Interviewer: An isoleucine on one strand of the target, a bacterial DUF427 domain-containing protein, sits among three phenylalanines and a leucine from an antibody Fv.

The target sequence is: MKPSTGNPAPGYRKHPGHRIEAKPAKERVRVTFNGEVIADSREAIKLEESGHPAVYYLPRKDVKMDRLIRSSHRTHCPFKGDAAYFSLMNGPDNAVWTYEQPYDEMSVIKDRLAFYPGKVDSIFAARE

The starting antibody is: VH: EVQLVQSGAEVKKPGESLKISCKGSGYTFTNYGIGWVRQMPGKGLEWMGIIFPGSSRGRYSPSFQGQVTISADKSITTAYLQWSSLKASDTAMYYCARVEPKGQTFILDLWGQGTLVTVSS VL: DIVMTQTPLSSPVTLGQPASISCRSSQSLVYTNGKNQLSWLQQRPGQPPRLLIYEASKRASGVPDRFSGSGAGTDFTLKISRVEAEDVGVYYCMQTYALPFTFGGGTKVEIK

A model of the two together, with the target as the first chain:
Amino acid sequence: MKPSTGNPAPGYRKHPGHRIEAKPAKERVRVTFNGEVIADSREAIKLEESGHPAVYYLPRKDVKMDRLIRSSHRTHCPFKGDAAYFSLMNGPDNAVWTYEQPYDEMSVIKDRLAFYPGKVDSIFAARE
Amino acid sequence: EVQLVQSGAEVKKPGESLKISCKGSGYTFTNYGIGWVRQMPGKGLEWMGIIFPGSSRGRYSPSFQGQVTISADKSITTAYLQWSSLKASDTAMYYCARVEPKGQTFILDLWGQGTLVTVSS
Amino acid sequence: DIVMTQTPLSSPVTLGQPASISCRSSQSLVYTNGKNQLSWLQQRPGQPPRLLIYEASKRASGVPDRFSGSGAGTDFTLKISRVEAEDVGVYYCMQTYALPFTFGGGTKVEIK
């Protein structure tokens, strides 16, 4: 029998009013870098978080993963978990992040990729 | 015909500058990375860093950050490793290797012959 | 940085007998696609390194089938089923899971 683990986000103990909504995006999301579309998804999760611009989390199947190289950089969010990072092979370091073992509340974004707007050419989100 | 050819052996004194080269041929240079690996006399392999030639900047392991510069000139399909001021402890064999993206796996399937750098007073 | 630990440091082997080399990583090397980001390299005396095994168990082109790789996650093994004189050298495991890439300390295989 596989052991069951609950992994609730500890950040809500200190900040019980913090709000994160992560729902299927209505928009088609495209990411460009060096004149190339490196991601193109109709299946993004749009994450809206108190005091932050919306962030799109894209499934890896919609991303040109062979343009990415994993780095050892890590950060921690008390609401989401530990983030892992990818660099653009021909571009900036740590331009892409992902939560591979998110807290339970963020399971919907598990393994999805998000891009820093300042480290790509554009992130274009539009309803079709 | 696919190969990496490194520049010849170097004998230098401490404080001198040096730039060694790794020329790729027989393949599309910009589709692959070039990694640099140090092997000190009698010691194992150490990863120094990598450049993808479409980028202007190398990426380094922490112990080599600020110690060397990795660069590439894609017009002549050549990567470089350079020191502004050599130390005796830089005496080593230096290899370049092609870093091939094979799906989501990177492999080092092609290696240069090595460049021996000797730094002594 | 991912630490790679190899054992043994030296493996003297009678010609024709098997050799086994162990490699342990400080974290799992399994990518989300199920592939282990672990390579084995051979360095014969006076030569550059040569790729033997990638993705833990896949032989590179031109590598004899007496070389086999196994393991997953954090524990990996390279086996040489029948050591030949040309197999003398130092063997390195290498992770390509994340930059910076890192090597194990090496295992010297020699004929006793």
């Amino acid at each position: 029998m596989k052991p069951s683990t609950g992994n609730p986000a500890p950040g809500y103990r200190k900040h019980p009013g913090h709000r994160i909504e992560a729902k299927p995006a209505k928009e088609r999301v495209r990411v460009t870098f060096n004149g190339e579309v490196i991601a193109d998804s109709r299946e993004a999760i749009k994450l809206e978080e108190s005091g932050h611009p919306a962030v799109y989390y894209l499934p890896r199947k919609d991303v040109k993963m062979d343009r990415l190289i994993r780095s050892s950089h890590r950060t921690h969010c008390p609401f989401k978990g530990d983030a892992a990072y990818f660099s653009l092979m021909n571009g900036p370091d740590n331009a892409v992040w992902t939560y591979e073992q998110p807290y339970d509340e963020m399971s919907v974004i598990k393994d999805r990729l998000a891009f820093y707007p300042g480290k790509v050419d554009s992130i274009f989100a539009a309803r079709e | 015909e696919v190969q990496l050819v490194q520049s010849g052996a170097e004998v230098k004194k401490p404080g001198e500058s040096l730039k060694i080269s790794c020329k790729g041929s027989g393949y599309t240079f910009t589709n692959y990375g070039i990694g640099w690996v140090r092997q000190m006399p009698g010691k194992g392999l150490e990863w120094m860093g990598i450049i993808f030639p479409g980028s202007s900047r190398g990426r380094y392991s922490p112990s080599f950050q600020g110690q060397v510069t990795i660069s590439a000139d894609k017009s002549i399909t050549t990567a470089y490793l350079q020191w502004s001021s050599l130390k005796a402890s830089d005496t080593a064999m230096y290899y370049c290797a092609r870093v091939e993206p094979k799906g989501q796996t990177f492999i080092l399937d092609l290696w240069g012959q090595g460049t021996l750098v000797t730094v002594s007073s | 940085d991912i630490v790679m630990t190899q054992t043994p440091l030296s493996s003297p082997v009678t010609l024709g007998q098997p050799a086994s080399i162990s490699c342990r990583s400080s974290q799992s090397l399994v990518y989300t696609n199920g592939k282990n980001q672990l390579s084995w390299l051979q360095q014969r005396p006076g030569q550059p390194p040569r790729l033997l095994i990638y993705e833990a168990s896949k032989r590179a082109s031109g590598v004899p089938d007496r070389f086999s790789g196994s393991g997953a996650g954090t524990d990996f093994t390279l086996k040489i089923s029948r050591v030949e004189a040309e197999d003398v050298g130092v063997y390195y495991c290498m992770q390509t899971y994340a930059l910076p890439f890192t090597f194990g300390g090496g295992t010297k295989v020699e004929i006793k």

How should we read the candidates?

Designer: Every structure and every mutation's effect comes from computational prediction, not measurement. HC and LC mark the antibody's heavy and light chain residues, numbered sequentially along each chain. Unmarked residues, like that isoleucine, I69, are the target's. Each candidate is built on and compared with the working design, the best so far.

Interviewer: HC F106, in CDR-H3, rests against I69 and M89. What does HC F106A do?

Designer: It is predicted to destabilize the complex severely, leaving no reliable pose. Alanine probably cannot cover these two hydrophobic side chains as the ring does.

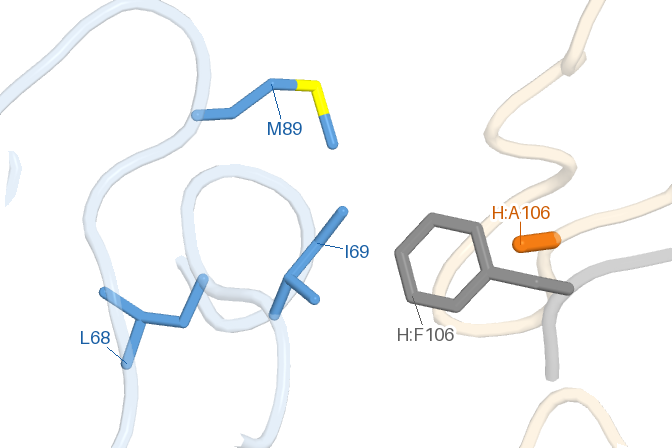
HC F106A beside L68, I69 and M89, with the old side chain gray, the new one orange and target residues blue. The close-ups each come from a single predicted structure, whose polar contacts are dashed; only those that persist from model to model count as bonds in the text.

Interviewer: And HC F106Y, at the same contact with I69 and M89?

Designer: Strong destabilization is predicted here too, and the antibody has no dependable placement. Tyrosine keeps the ring, so its hydroxyl may be too polar or bulky for this spot.

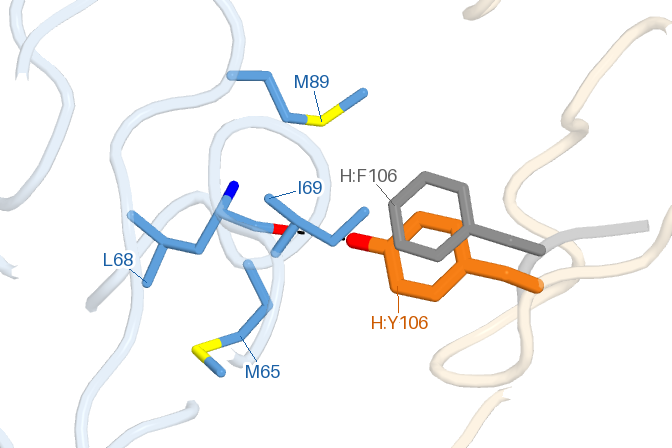
HC F106Y with target M65, L68, I69 and M89.

Interviewer: Consider HC G54W + HC F106V + LC F101L. The glycine's backbone hydrogen-bonds to N90, HC F106 covers I69 and M89, and LC F101 touches I69.

Designer: Together they are predicted to destabilize the complex greatly. No trustworthy pose emerges. Removing two rings around I69 is a plausible cause, but the mutations cannot be judged separately.

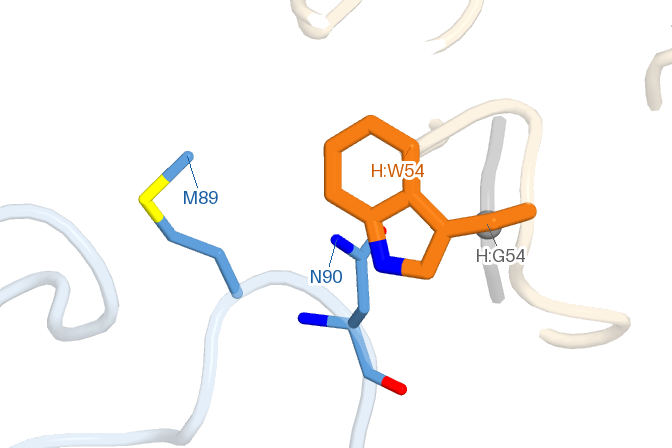
HC G54W, laid onto the earlier design's pose, with target M89 and N90.

Interviewer: What about HC S55N + HC R59Q + LC Y97W? The serine touches N90. The arginine hydrogen-bonds to the backbones of L88, M89 and G91 and forms a salt bridge with D93. The tyrosine lies against R70 and hydrogen-bonds to it.

Designer: The prediction is a much less stable complex, without a settled pose. Glutamine lacks arginine's charge and reach, which could matter, though either other mutation may contribute.

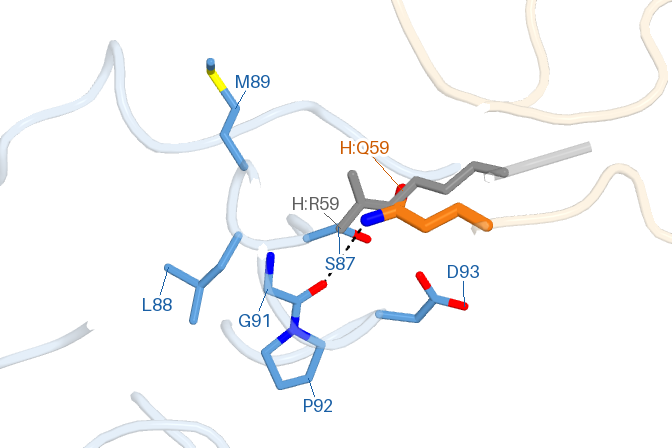
HC R59Q with target L88, M89, G91 and D93.

Interviewer: HC S55G removes the CDR-H2 side chain that touches N90. What follows?

Designer: It is predicted to stabilize the complex and enters the working design. HC G55 hydrogen-bonds to N90 through its backbone. Glycine's flexibility probably lets the loop adopt the geometry this bond needs.

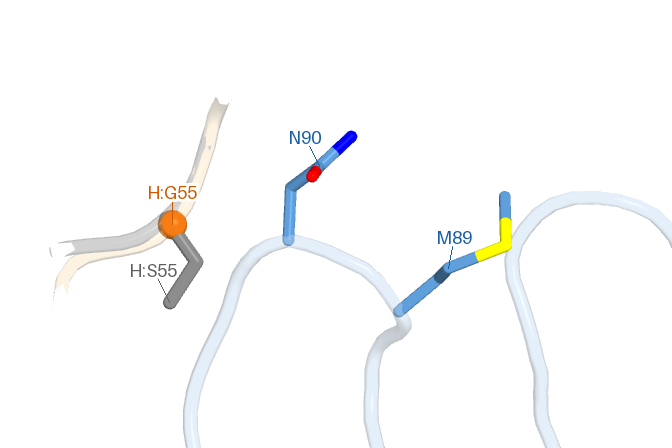
HC S55G with target M89 and N90.

Interviewer: How does HC F106H fare, replacing the ring that covers I69 and M89?

Designer: This candidate is predicted to destabilize the complex. Histidine keeps I69 but loses M89. Elsewhere, HC P53 gains a backbone hydrogen bond to N90, HC Q104 bonds to the M65 backbone, and LC A98 touches S71. These apparently cannot compensate for a smaller, more polar ring.

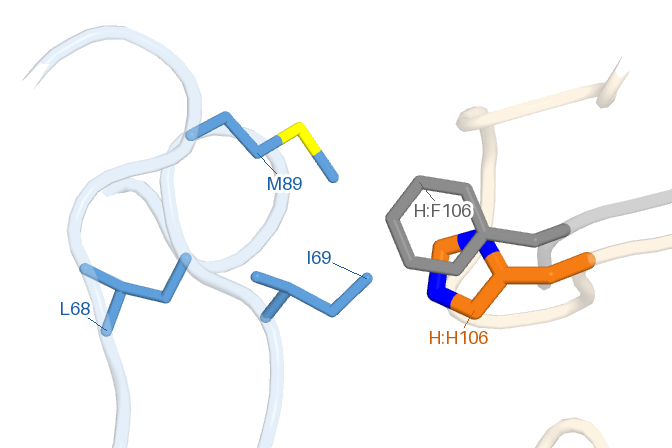
HC F106H with target L68, I69 and M89.

Interviewer: Take HC G55N + LC Y31F + LC T32V. The glycine bonds to N90, while in CDR-L1 the tyrosine leans on R70 and the threonine on R60.

Designer: A large destabilization is predicted, with no credible pose to inspect. Losing the glycine's flexibility might contribute, but so might removing two light chain hydroxyls near arginines.

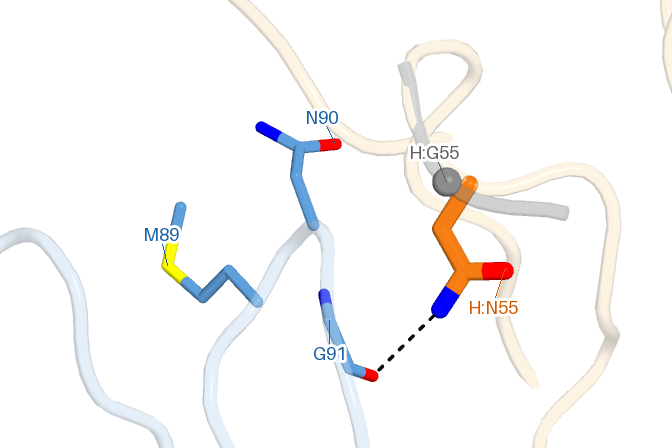
HC G55N with target M89, N90 and G91.

Interviewer: HC P101, in CDR-H3, contacts M89. What happens with HC P101M?

Designer: It is predicted to destabilize the complex markedly. Methionine touches D66 and M89, HC P53 bonds to N90 and LC A98 meets S71, but HC R57 loses its salt bridge to D93. Proline's rigidity may hold the loop in a useful shape.

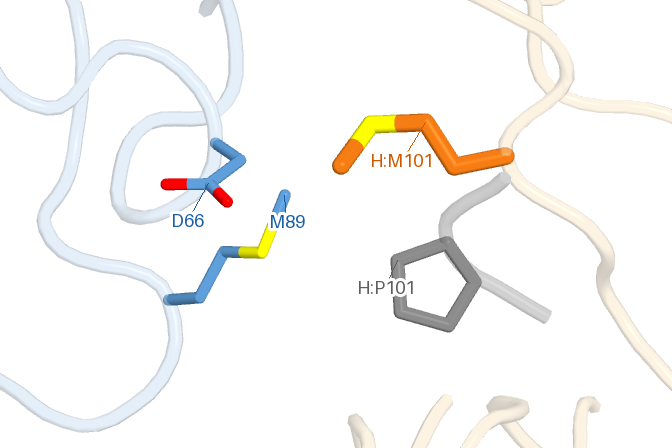
HC P101M with target D66 and M89.

Interviewer: HC G54 only grazes N90 in the working design. What about HC G54I?

Designer: The complex is predicted to be destabilized, although isoleucine does pack against N90. A branched side chain may strain a turn that suits glycine.

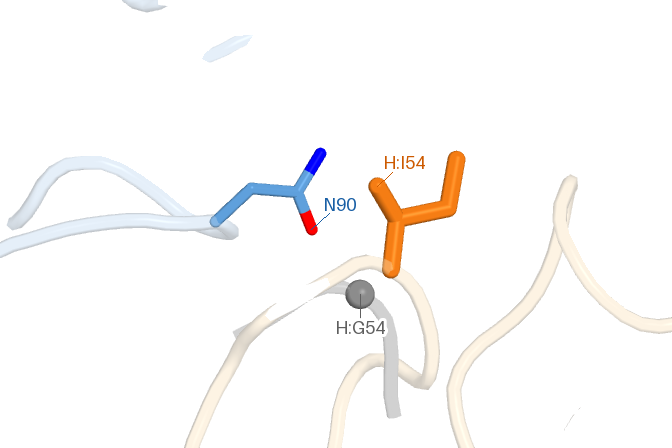
HC G54I with target N90.

Interviewer: HC F52, in CDR-H2, lies against I69 and M89. How does HC F52H compare?

Designer: It is predicted to destabilize the complex substantially. Histidine retains M89 but loses I69, while HC P101 picks up D66 and LC Y31 picks up F86. The hydrophobic pair seems to prefer a nonpolar ring here as well.

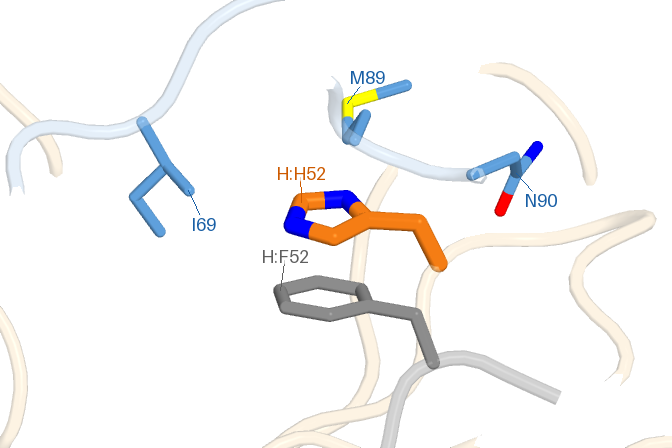
HC F52H with target I69, M89 and N90.

Interviewer: Consider HC G55L + HC R57M + LC Y97D. The old residues respectively bond to N90, pair with D93, and both pack against and bond to R70.

Designer: Severe destabilization is predicted, and the pose is too uncertain to read. Methionine cannot form the salt bridge, and aspartate, though opposite in charge to R70, lacks tyrosine's broad face. Each mutation's share is unknown.

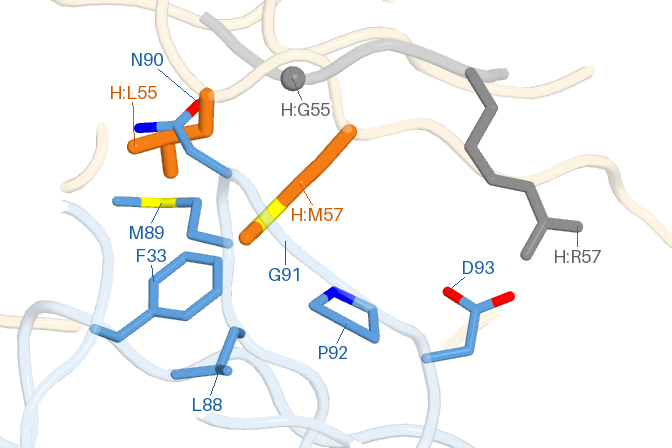
HC G55L + HC R57M, laid onto the earlier design's pose, with target M89, N90, G91 and D93.

Interviewer: HC G103 has only a glancing contact with D66. What does HC G103D do?

Designer: It is predicted to destabilize the complex. The aspartate still hardly meets D66, and LC T32 gains a hydrogen bond to R60. The contacts do not explain the result; charge repulsion or loop strain is possible.

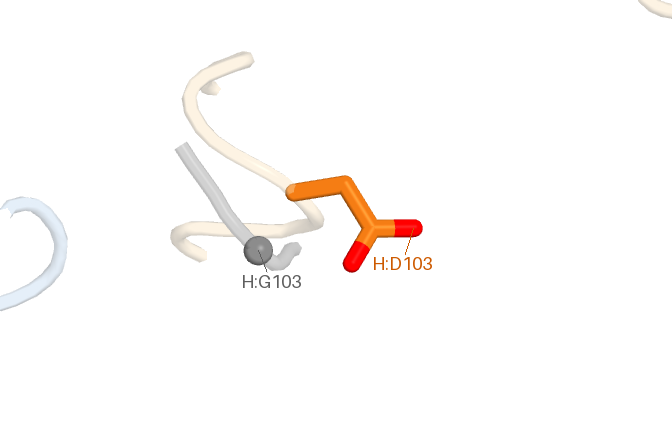
HC G103D, with no target residue close enough to be drawn.

Interviewer: What about HC R57K + LC T32A + LC A98Q? The arginine pairs with D93, the threonine touches R60, and the alanine touches R70.

Designer: This combination is predicted to stabilize the complex, so all three carry forward. HC K57 keeps the salt bridge, LC A32 just brushes R60 and D111, and LC Y31 loses its packing against R70. LC Q98 contacts R70 and S72 and hydrogen-bonds to R74. That longer polar reach may explain the gain, but no candidate isolates it.

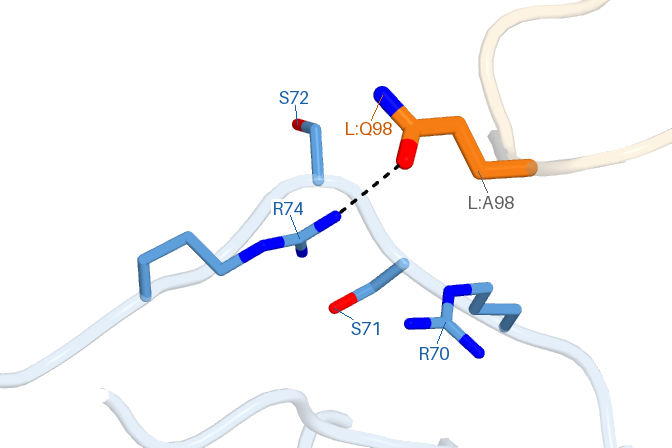
LC A98Q with target R70, S71, S72 and R74.

Interviewer: LC L99, in CDR-L3, touches I69 and makes backbone-to-backbone hydrogen bonds with R70 and S72. What follows from LC L99S?

Designer: A less stable complex is predicted. Serine keeps the I69 contact and R70 bond but loses S72. The HC K57 salt bridge and the LC Q98 bond to R74 also go, although HC P101 meets D66 and LC F101 meets I69. Leucine's bulk probably helps seat the antibody.

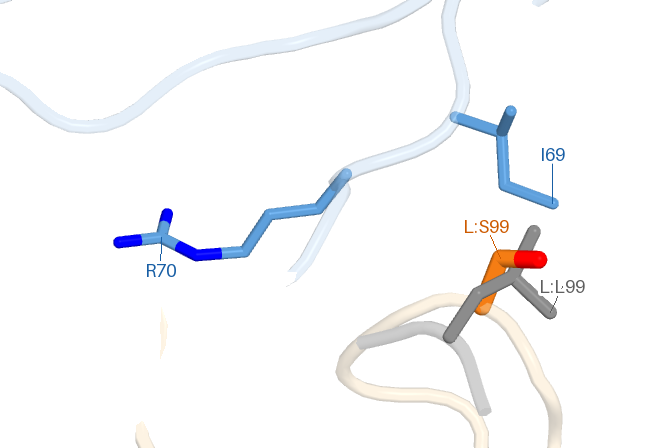
LC L99S with target I69 and R70.

Interviewer: LC Y97 packs against R70 and hydrogen-bonds to it. How does LC Y97R fare?

Designer: It is predicted to destabilize the complex sharply, with no convincing pose. Replacing the ring with a positive charge beside R70 likely costs packing and adds repulsion.

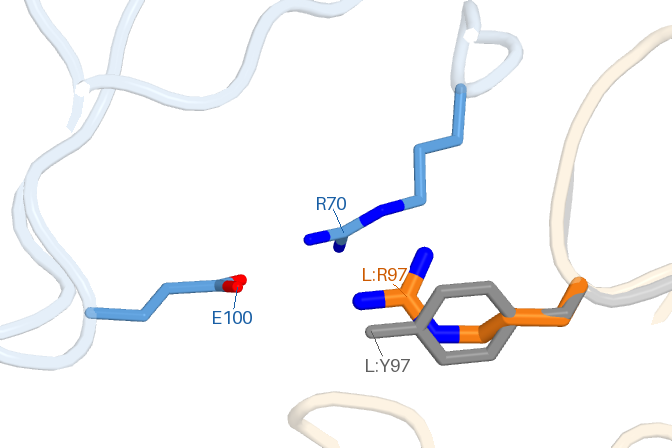
LC Y97R, laid onto the earlier design's pose, with target R70 and E100.

Interviewer: LC Y31 now scarcely reaches R70. What does LC Y31Q do?

Designer: The mutation is predicted to stabilize the complex and is kept. Glutamine hydrogen-bonds to R70, perhaps because its flexible amide can approach where the ring cannot. HC Q104 bonds to R60, LC A32 settles against R60 and HC P101 against D66, while LC L99 loses its S72 bond.

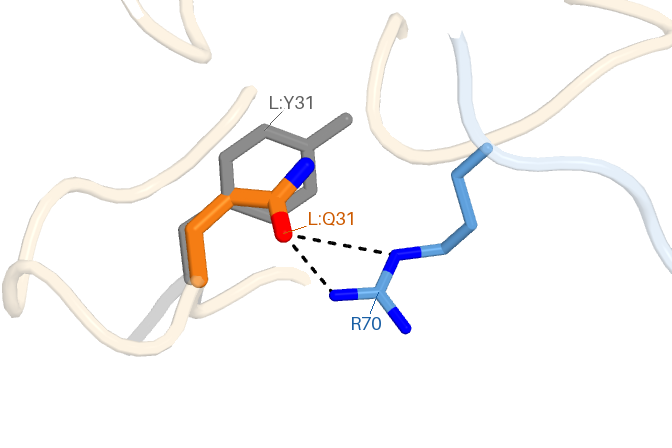
LC Y31Q with target R70.

Interviewer: Which design comes out best overall?

Designer: The one carrying HC S55G + HC R57K + LC Y31Q + LC T32A + LC A98Q. Its complex is predicted to be far more stable than the starting one, and its interface is modelled with confidence.

Its sequence is: VH: EVQLVQSGAEVKKPGESLKISCKGSGYTFTNYGIGWVRQMPGKGLEWMGIIFPGGSKGRYSPSFQGQVTISADKSITTAYLQWSSLKASDTAMYYCARVEPKGQTFILDLWGQGTLVTVSS VL: DIVMTQTPLSSPVTLGQPASISCRSSQSLVQANGKNQLSWLQQRPGQPPRLLIYEASKRASGVPDRFSGSGAGTDFTLKISRVEAEDVGVYYCMQTYQLPFTFGGGTKVEIK

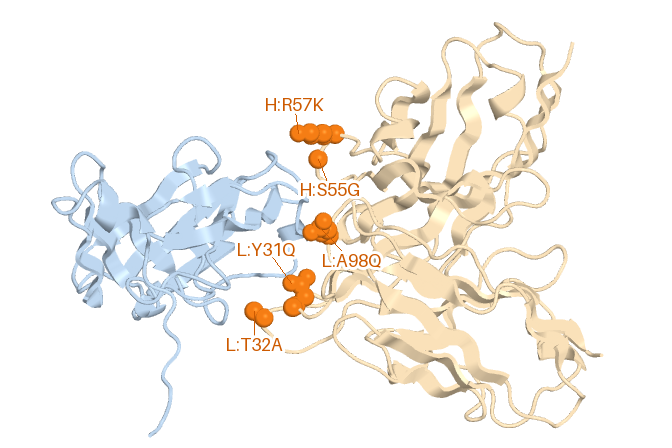
The whole final complex, with the target pale blue, the antibody pale orange and side chains that differ from the start as orange spheres.

Interviewer: What does this target want from a binder?

Designer: The predictions favor hydrophobic cover over I69 and M89, from HC F52, HC F106 and LC L99, with HC P101 and LC F101 alongside. Near N90 they favor glycines at HC 54 and 55, which bond through the backbone. Positive side chains at HC 57 and 59 pair with D93, and HC R59 also holds the neighboring target backbone, though neither position is mutated alone.

Around R70, they favor the ring of LC Y97 and a neutral hydrogen-bonding partner, LC Q31. LC Q98 reaching R74 and a small LC A32 beside R60 are supported only as part of a combination.

They argue against shrinking the central hydrophobic residues or making them more polar, replacing the loop glycines or the proline at the interface, and putting positive charge beside R70. Extra contacts alone are a poor guide, since several candidates gain them and are still predicted to destabilize the complex.